Side-chain replacements in an antibody Fv against a HicB-like antitoxin domain

The target was a HicB-like antitoxin domain-containing protein from the Patescibacteria group.

Target sequence: MNWLNSQSKIRVTELAVSLPVAFIEEGNTVIAYTPSLDLSTCGQNKTEAKKMFEEAVQIFFDDLVESDTVDEVLSGLGWKKDLKQASWVPPVVSQESIGVKVPALA

Starting Fv: VH: EVKLVESGGGLVKPGGSLKLSCAASGFKFSRAIMSWVRQTPEKRLEWVVSIQINGLTFYLDSVKGRFTVSRDNARNILYLQMTSLRSEDTAMYFCARGLYPYAYTPGGLGVWGAGTSVTVSS VL: DVLMTQTPLSLPVSLGDQASISCRSSQTINPRYGLSTLDWFLQKPGQSPKLLIYKISNRLSGVPDRFSGSGSGTDFTLKISRVEAEDLGVYYCFQSSPTLQTFGGGTKLEIK

In silico complex, binder last:
């Protein structure tokens, strides 16, 4: 509460959005990354990395609310306000898997 | 205001032990990756260790098995327990935090303490 | 594992000159998926290092626009368009990933 003084009267409710997340093996760890926030976390496996990612996203938004920097940071990441829904919209339209051909091992 | 204050440095003989502390204030300590970085007398900077918010730790190879990082989230203190100290461990030891709002991700060491000096000498 | 080589080791300049500092990594810096990135620090005498540029080219708030970072792959550059007395000190590049973080050897920017 001390860092959330009376300067902001913003009532924060749930932000129900879907974020694209890539899970990448790096050495003995798994990295979880979203381009929507340019945010990564790591864990010993995918399950742990996913749990840490969910927690880190919550912390990310909690910190923005507490510092009254939501607009500045999300706009800088390419998010847009949807005034009809009173919500923030991430810049991601959709995500798909597309089959491609790669060079074969020599 | 974000502040990091290191303590616990001193003179110790090779093979000895020392425990460093870093008192943190002005931010939610439990929500940040914390790191120790050292600067040798030759002014080379070396990352030593980082501790993630989930407790996962990553060490510089030369200190692995000899140094142990830990955190007390209730008291906002980062620790570095050093054992089997060698002359090459002589350095100024800094506590560092990443850059807001991404203080829970690696890199971007935006906040540093003033450091505490460790001398390992016979 | 990752070696960061800075050149030059010492860079004498006159005030108002442009300065250019190079950092070369022994391994590719890949910012995709947050795998690794490169930062720049300035350390003035008697002070702790201060972050200037993060993620290759982003200036930290309060850093003058005469500082610019660029590069990709293994080759990175910090440029100062017009050196001022407050810019003197030792510059370090810094590679980071979740598992390993490495500083360059430093470049001393000093008056000719």
């Amino acid at each position: 509460m001390n860092w959330l003084n009376s300067q902001s009267k913003i009532r924060v409710t749930e932000l129900a959005v879907s974020l694209p997340v890539a899970f990448i093996e790096e050495g003995n760890t798994v990295i979880a990354y979203t381009p929507s926030l340019d945010l990564s976390t790591c864990g010993q496996n995918k399950t742990e990395a996913k749990k840490m990612f969910e927690e880190a996203v919550q912390i990310f938004f909690d910190d923005l609310v507490e510092s009254d920097t939501v607009d500045e940071v999300l706009s800088g990441l390419g998010w847009k306000k949807d005034l009809k829904q009173a919500s923030w919209v991430p810049p991601v339209v959709s995500q798909e898997s597309i089959g491609v051909k790669v060079p074969a091992l020599a | 205001e974000v502040k990091l204050v290191e303590s616990g440095g001193g003179l110790v003989k090779p093979g000895g032990s020392l425990k460093l502390s870093c008192a943190a204030s002005g931010f939610k300590f439990s929500r940040a990756i914390m790191s120790w970085v050292r600067q040798t007398p030759e002014k080379r900077l070396e990352w030593v260790v980082s501790i993630q918010i989930n407790g996962l730790t990553f060490y510089l190879d030369s200190v692995k098995g000899r140094f142990t990082v830990s955190r007390d989230n209730a008291r906002n203190i980062l620790y570095l327990q050093m054992t089997s100290l060698r002359s090459e461990d002589t350095a100024m030891y800094f506590c560092a935090r990443g850059l807001y709002p991404y203080a829970y991700t690696p890199g971007g060491l935006g906040v540093w303490g003033a450091g505490t000096s460790v001398t390992v000498s016979s | 594992d990752v070696l960061m080589t800075q050149t030059p080791l010492s860079l004498p300049v006159s005030l108002g000159d442009q300065a250019s500092i190079s950092c070369r990594s022994s391994q590719t810096i890949n910012p995709r998926y947050g795998l690794s990135t490169l930062d720049w620090f300035l350390q003035k005498p008697g002070q702790s290092p201060k972050l200037l540029i993060y993620k290759i080219s982003n200036r930290l708030s309060g850093v003058p626009d005469r500082f610019s970072g660029s590069g990709s792959g293994t080759d990175f550059t910090l440029k100062i368009s017009r050196v001022e007395a407050e810019d003197l000190g030792v510059y370090y590049c810094f590679q980071s990933s979740p598992t390993l973080q490495t500083f360059g050897g430093g470049t001393k920017l000093e008056i000719k």

All structures and binding effects were computed, not measured. Numbering runs sequentially along each chain, and residues not marked heavy or light are the target's.

The starting design lay across a helix and neighboring strands. On the helix, heavy Lys28 and Arg31 formed salt bridges with Glu66 and Asp63, heavy Ile53 and Asn54 covered Met52, and heavy Tyr102 met Phe60. On the strands, heavy Phe58 rested against Thr29 and Cys42, light Pro98 against Ile31, and light Tyr33 against target Ile24 and Tyr33. This was the first template, the best design so far against which each variant was compared.

1. Heavy Arg31Phe + heavy Thr105Ser had lower estimated affinity than the template. The CDR-H1 arginine had lain against Ile59 and paired with Asp63, while the threonine only grazed Ser40. The variant could not be placed reliably, but phenylalanine cannot form that salt bridge.

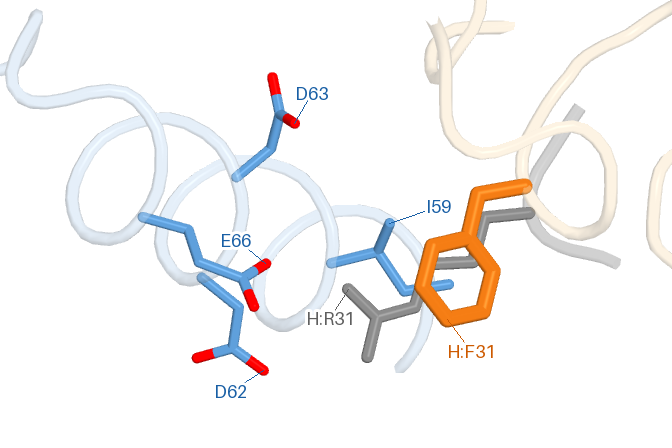
Heavy Arg31Phe near target Ile59, Asp62, Asp63 and Glu66, with the old side chain gray, the new one orange and target residues blue. These views use one predicted model apiece and draw its polar contacts as dashes; the description keeps to bonds found in a majority of the models.

2. Heavy Asn54Ser + light Gly34Thr was predicted to underperform the template badly. The asparagine had covered Met52, and the CDR-L1 glycine had brushed target Tyr33 and Ser40. No dependable pose emerged to show which replacement mattered.

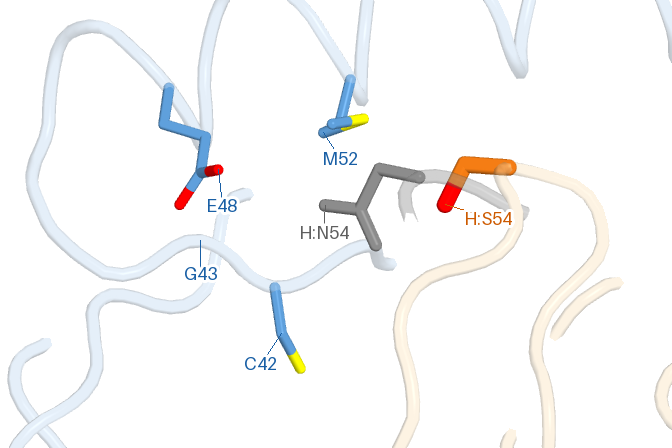
Heavy Asn54Ser near target Cys42, Gly43, Glu48 and Met52.

3. Heavy Leu56Met + light Pro98Trp gave a stronger predicted binder, which became the template. Methionine kept leucine's contacts with Gly43 and Gln44. In CDR-L3, proline had reached only Ile31, whereas tryptophan also spread over Ser40, Thr41 and Cys42. Broader coverage of the strands plausibly helped, though neither replacement was tested alone.

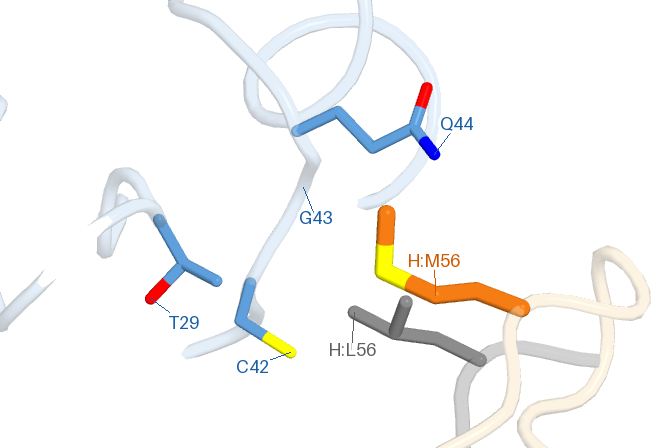
Heavy Leu56Met near target Thr29, Cys42, Gly43 and Gln44.

4. With heavy Lys28Thr + heavy Tyr102Phe + heavy Ala103Thr, the binder was expected to bind less readily. The tyrosine had lain against Ile59 and Phe60, with the lysine just reaching Glu66 and the alanine Ser40. None of the new residues held a lasting contact.

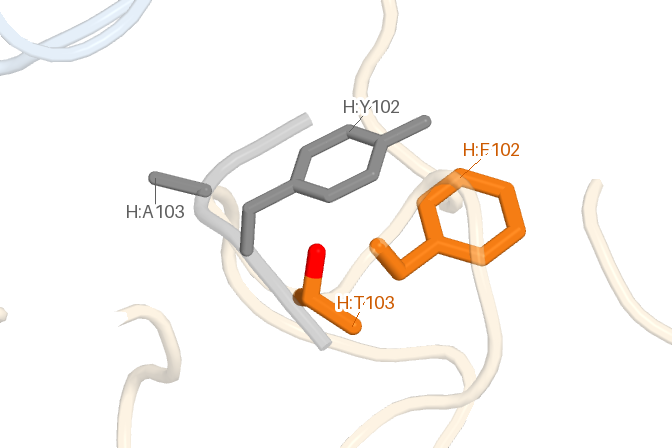
Heavy Tyr102Phe and Ala103Thr, with the old binder laid onto the new pose and no target residue near enough to draw.

5. Following heavy Gln52Gly + heavy Pro101Arg, predicted affinity fell sharply, and the pose became uncertain. The glutamine had only skimmed Cys42 and the proline had no persistent partner, so contacts explained little. Both replacements may have loosened their loops.

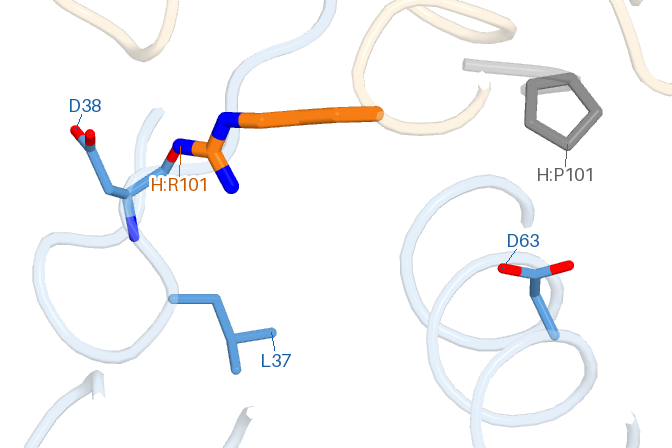
Heavy Pro101Arg laid onto the earlier pose, near target Leu37, Asp38 and Asp63.

6. Heavy Pro101Leu + heavy Tyr104Arg had lower estimated affinity than the template. Leucine, like proline, found no regular partner. Arginine made a backbone hydrogen bond to Ser40 but gave up tyrosine's contact with Phe60, perhaps a poor exchange beside a hydrophobic patch.

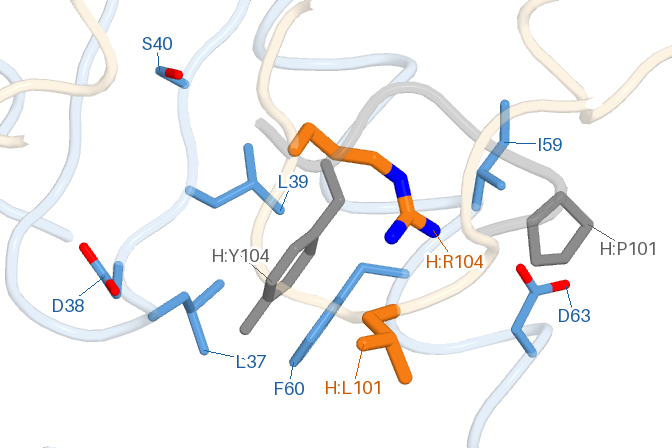
Heavy Pro101Leu and Tyr104Arg near target Leu39, Ser40, Ile59, Phe60 and Asp63.

7. Heavy Arg31Tyr + light Lys55Thr was predicted to underperform the template. Tyrosine lay against Ile59 and Asp63 but could not replace arginine's salt bridge, here with Asp62. Threonine lost lysine's bridge to Asp38. Removing positive charge opposite acidic residues was a likely cost.

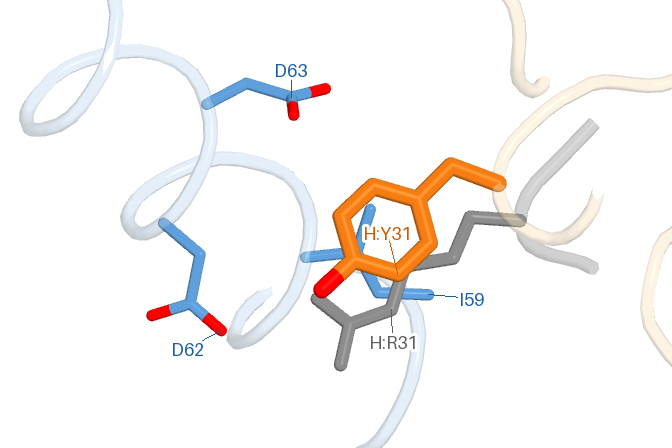
Heavy Arg31Tyr near target Ile59, Asp62 and Asp63.

8. Heavy Met56Thr + light Trp98Ile left a much weaker predicted binder, with no trustworthy pose. These shorter, branched side chains probably could not span the surface that methionine and tryptophan had covered, at Ile31 and from Ser40 to Gln44.

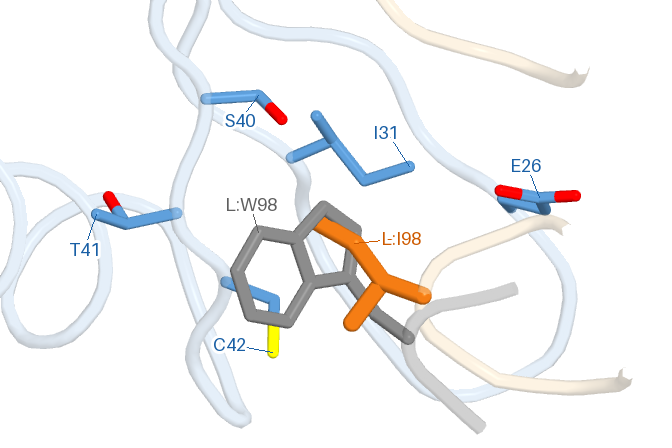
Light Trp98Ile near target Glu26, Ile31, Ser40, Thr41 and Cys42.

9. With heavy Gln52Phe + heavy Ile53Trp + light Gly34Asp, the binder was expected to bind more readily and became the template. In CDR-H2, phenylalanine settled against Met52. Tryptophan extended isoleucine's footprint on Met52 and Glu55 to Ala56 and Ile59, and hydrogen-bonded to Glu55. The aspartate added a hydrogen bond to Ser40. Aromatic bulk appeared to suit this largely nonpolar helix face, although heavy Arg31 lost its bridge to Asp62.

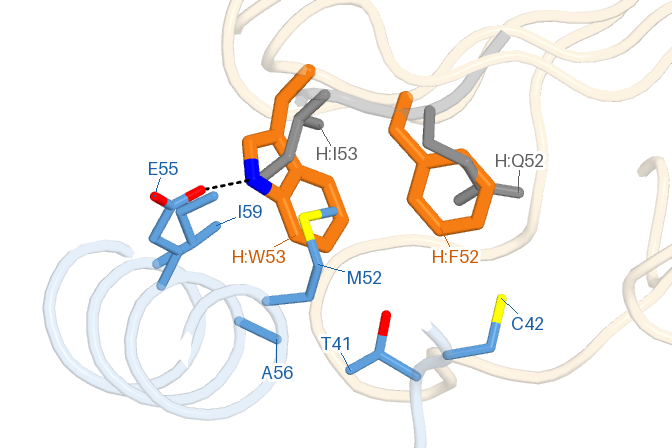
Heavy Gln52Phe and Ile53Trp near target Cys42, Met52, Glu55, Ala56 and Ile59.

10. Following heavy Tyr100Asn + heavy Tyr102Trp, predicted affinity was roughly maintained, and the template stayed. Asparagine lost tyrosine's hydrogen bond to Asp63, and heavy Tyr104 lost a backbone bond to Ser40. Tryptophan met Phe60 and Leu64 instead of Leu64 and Val73, which may have compensated.

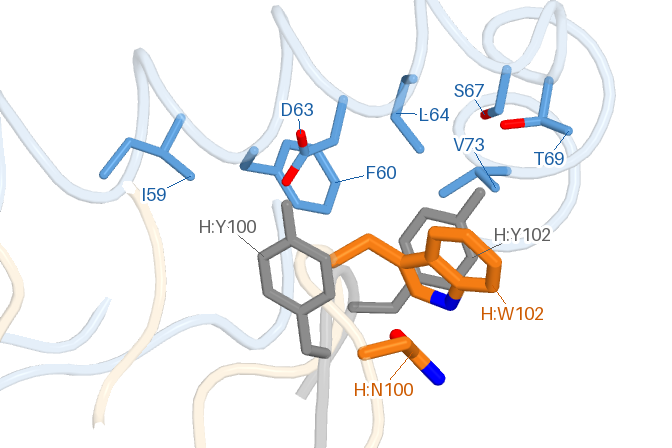
Heavy Tyr100Asn and Tyr102Trp near target Phe60, Asp63, Leu64 and Val73.

11. Heavy Trp53Thr + light Asp34Gly had far lower estimated affinity than the template. Threonine only grazed Met52, heavy Phe52 slipped off that residue, and glycine lost the Ser40 hydrogen bond. Weakening the hold on helix and strand together probably explained the drop.

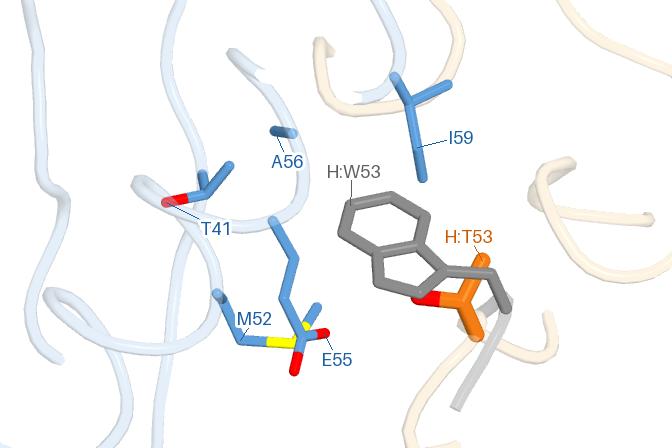
Heavy Trp53Thr near target Met52, Glu55, Ala56 and Ile59.

12. Heavy Arg31Glu + heavy Trp53Ser was predicted to underperform the template by a wide margin. Glutamate still met Ile59 but lost the bridges to Asp63 and Glu66, which it would tend to repel. Serine merely brushed Met52 and Glu55, again suggesting that heavy position 53 needed bulk.

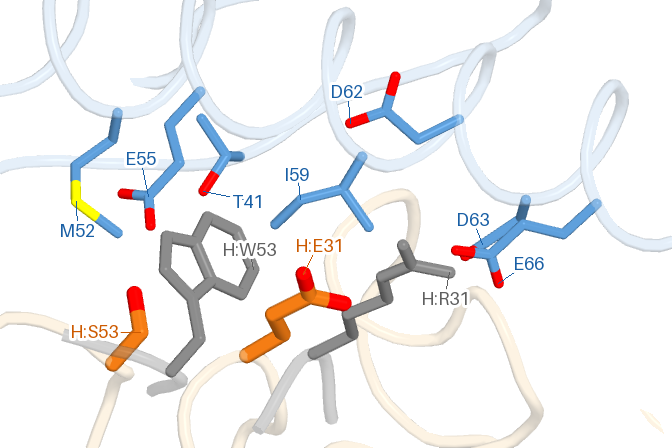
Heavy Arg31Glu and Trp53Ser near target Met52, Glu55, Ile59, Asp63 and Glu66.

13. Heavy Asn54Met + light Trp98Arg left a much weaker predicted binder. Methionine kept Met52 and added Lys51, but arginine only skimmed Glu26, abandoning tryptophan's patch on the strands. Other contacts with Ser40 and Asp38 also went. A flexible, charged side chain seemed a poor substitute for the broad ring.

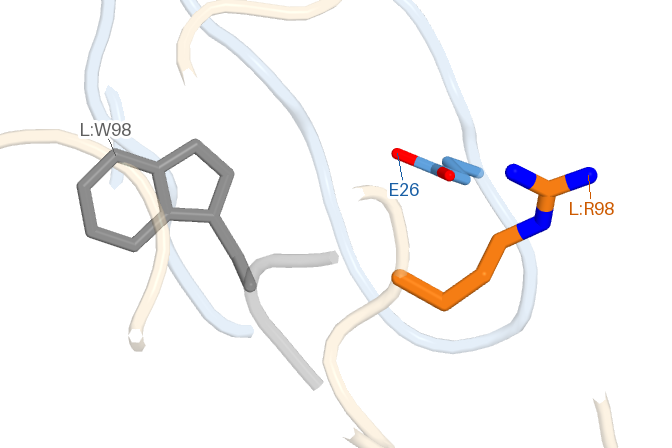
Light Trp98Arg near target Glu26, with the old binder laid onto the new pose.

14. With heavy Phe58Asp + heavy Pro101Val, the binder was expected to bind less readily. Aspartate lost phenylalanine's contacts with Thr29 and Cys42, and valine lost the contact proline had by then gained with Asp63. A small charged residue probably covered that strand surface poorly.

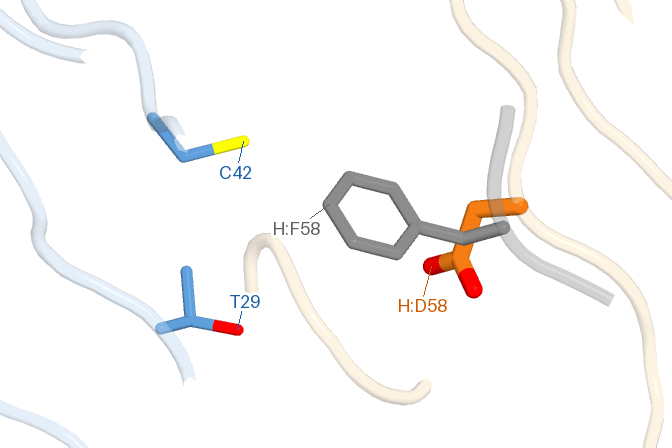
Heavy Phe58Asp near target Thr29 and Cys42.

15. Following heavy Phe58Leu + light Thr99Ser, predicted affinity was about unchanged, and the template was kept. Leucine retained only a faint contact with Cys42, as did serine with Thr29. Close packing here seemed dispensable, though a new hydrogen bond from heavy Asn54 to Glu55 may have offset the loss.

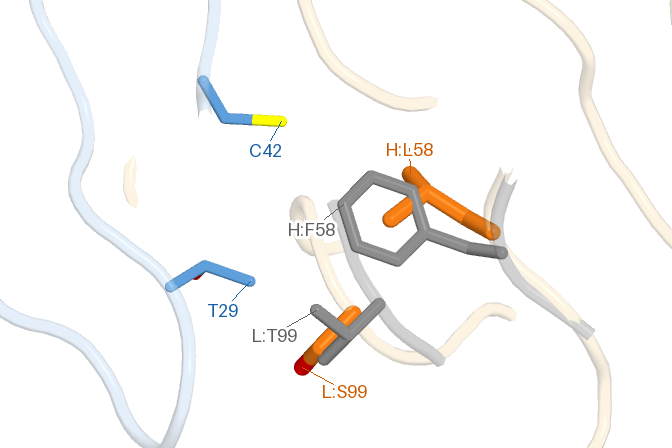
Heavy Phe58Leu and light Thr99Ser near target Thr29 and Cys42.

16. Heavy Tyr100Phe + heavy Tyr104Leu + light Tyr33Arg had far lower estimated affinity than the template. Phenylalanine, lacking the hydroxyl, lost the Asp63 hydrogen bond. Leucine met Leu39 and Ala56 but lost the backbone bonds to Ser40. Arginine only grazed Ile24, where the light-chain ring had covered target Ala22, Ile24 and Tyr33. Since variant 10 tolerated losing the Asp63 bond, the other losses may have mattered more.

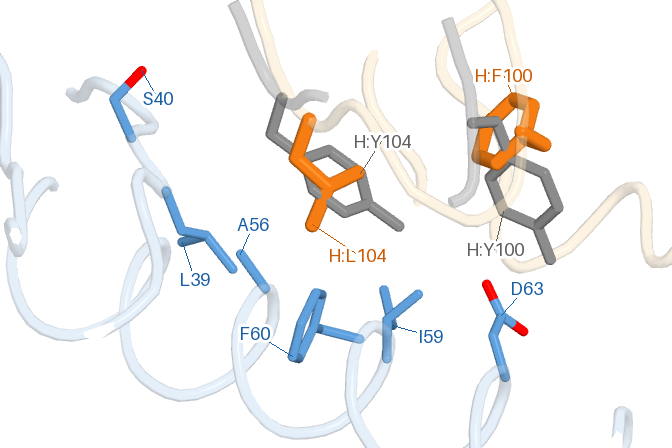
Heavy Tyr100Phe and Tyr104Leu near target Leu39, Ser40, Ala56 and Asp63.

17. Heavy Phe52Leu + light Tyr33Trp was predicted to underperform the template. Leucine still met Met52, and tryptophan kept target Ile24 and Tyr33 but not Ala22. Heavy Trp53 lost its packing against Glu55, hinting that these conservative changes disturbed the surrounding fit.

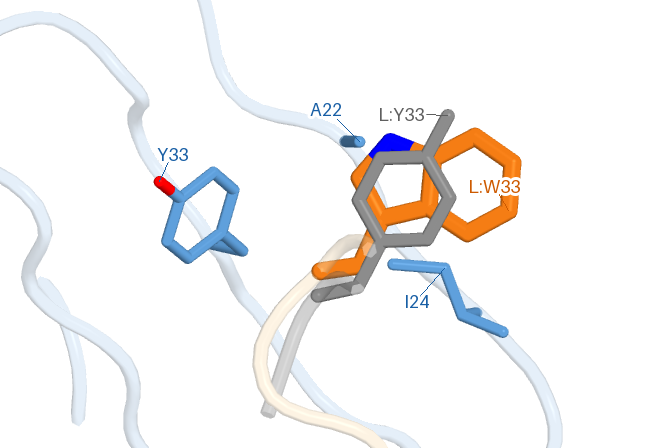
Light Tyr33Trp near target Ala22, Ile24 and Tyr33.

18. Heavy Lys28His + heavy Tyr102His gave a stronger predicted binder and was carried forward. Heavy His28 replaced the salt bridge to Glu66 with a hydrogen bond and close packing, and heavy Asn54 gained a hydrogen bond to Glu55. However, heavy His102 lost tyrosine's contacts with Leu64 and Val73, and light Lys55 lost its bridge to Asp38, so contacts only partly explained the gain.

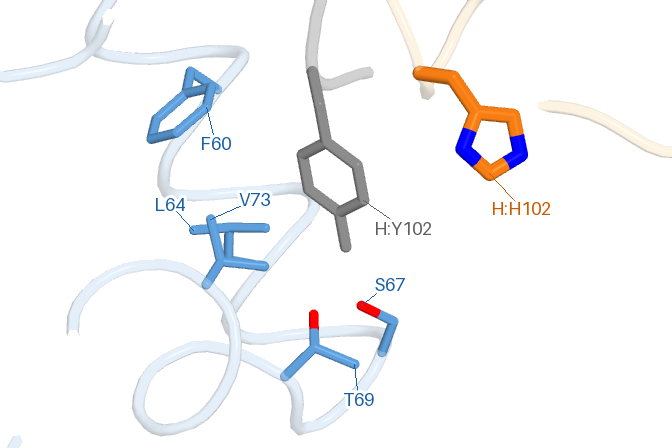
Heavy Tyr102His near target Phe60, Leu64, Ser67, Thr69 and Val73.

Variant 18 was the best overall, with a confidently modelled interface and far better predicted binding than the start. It carried heavy Lys28His + Gln52Phe + Ile53Trp + Leu56Met + Tyr102His and light Gly34Asp + Pro98Trp.

Final Fv: VH: EVKLVESGGGLVKPGGSLKLSCAASGFHFSRAIMSWVRQTPEKRLEWVVSIFWNGMTFYLDSVKGRFTVSRDNARNILYLQMTSLRSEDTAMYFCARGLYPHAYTPGGLGVWGAGTSVTVSS VL: DVLMTQTPLSLPVSLGDQASISCRSSQTINPRYDLSTLDWFLQKPGQSPKLLIYKISNRLSGVPDRFSGSGSGTDFTLKISRVEAEDLGVYYCFQSSWTLQTFGGGTKLEIK

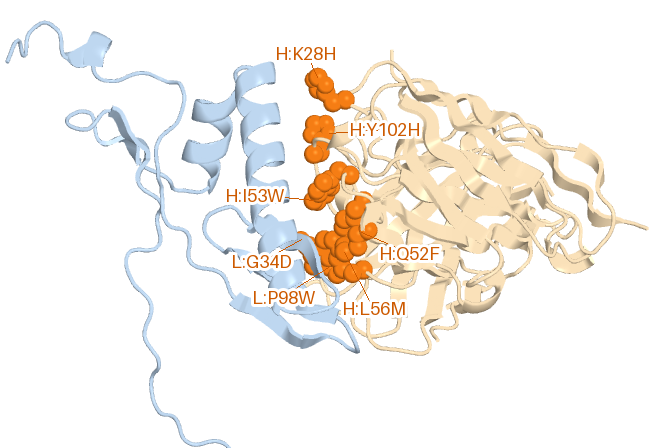
The final complex, with the target pale blue, the binder pale orange and side chains that differ from the start as orange spheres.

Because replacements always came in groups, the preferences at single positions remained inferences. The predictions favored large aromatics on both surfaces: heavy Phe52 and Trp53 against the helix around Met52, and light Trp98 across Ile31 and Ser40 to Cys42, with the long, flexible heavy Met56 beside Gly43. Tyrosine suited heavy 104, against Leu39, Ile59 and Phe60, and light 33, against target Ile24 and Tyr33.

Among polar contacts, they favored heavy Arg31 and His28 facing the acidic Asp63 and Glu66, heavy Asn54 by Glu55, and a hydrogen-bond acceptor, light Asp34, at Ser40. Heavy 100 and 102 and light 99 tolerated some changes, and heavy 58 accepted leucine.

The predictions argued against small residues at heavy 53, isoleucine or arginine at light 98, and arginine in place of the interface tyrosines. They also disfavored aspartate at heavy 58, replacing heavy Pro101, and removing or reversing the positive charge at heavy 31.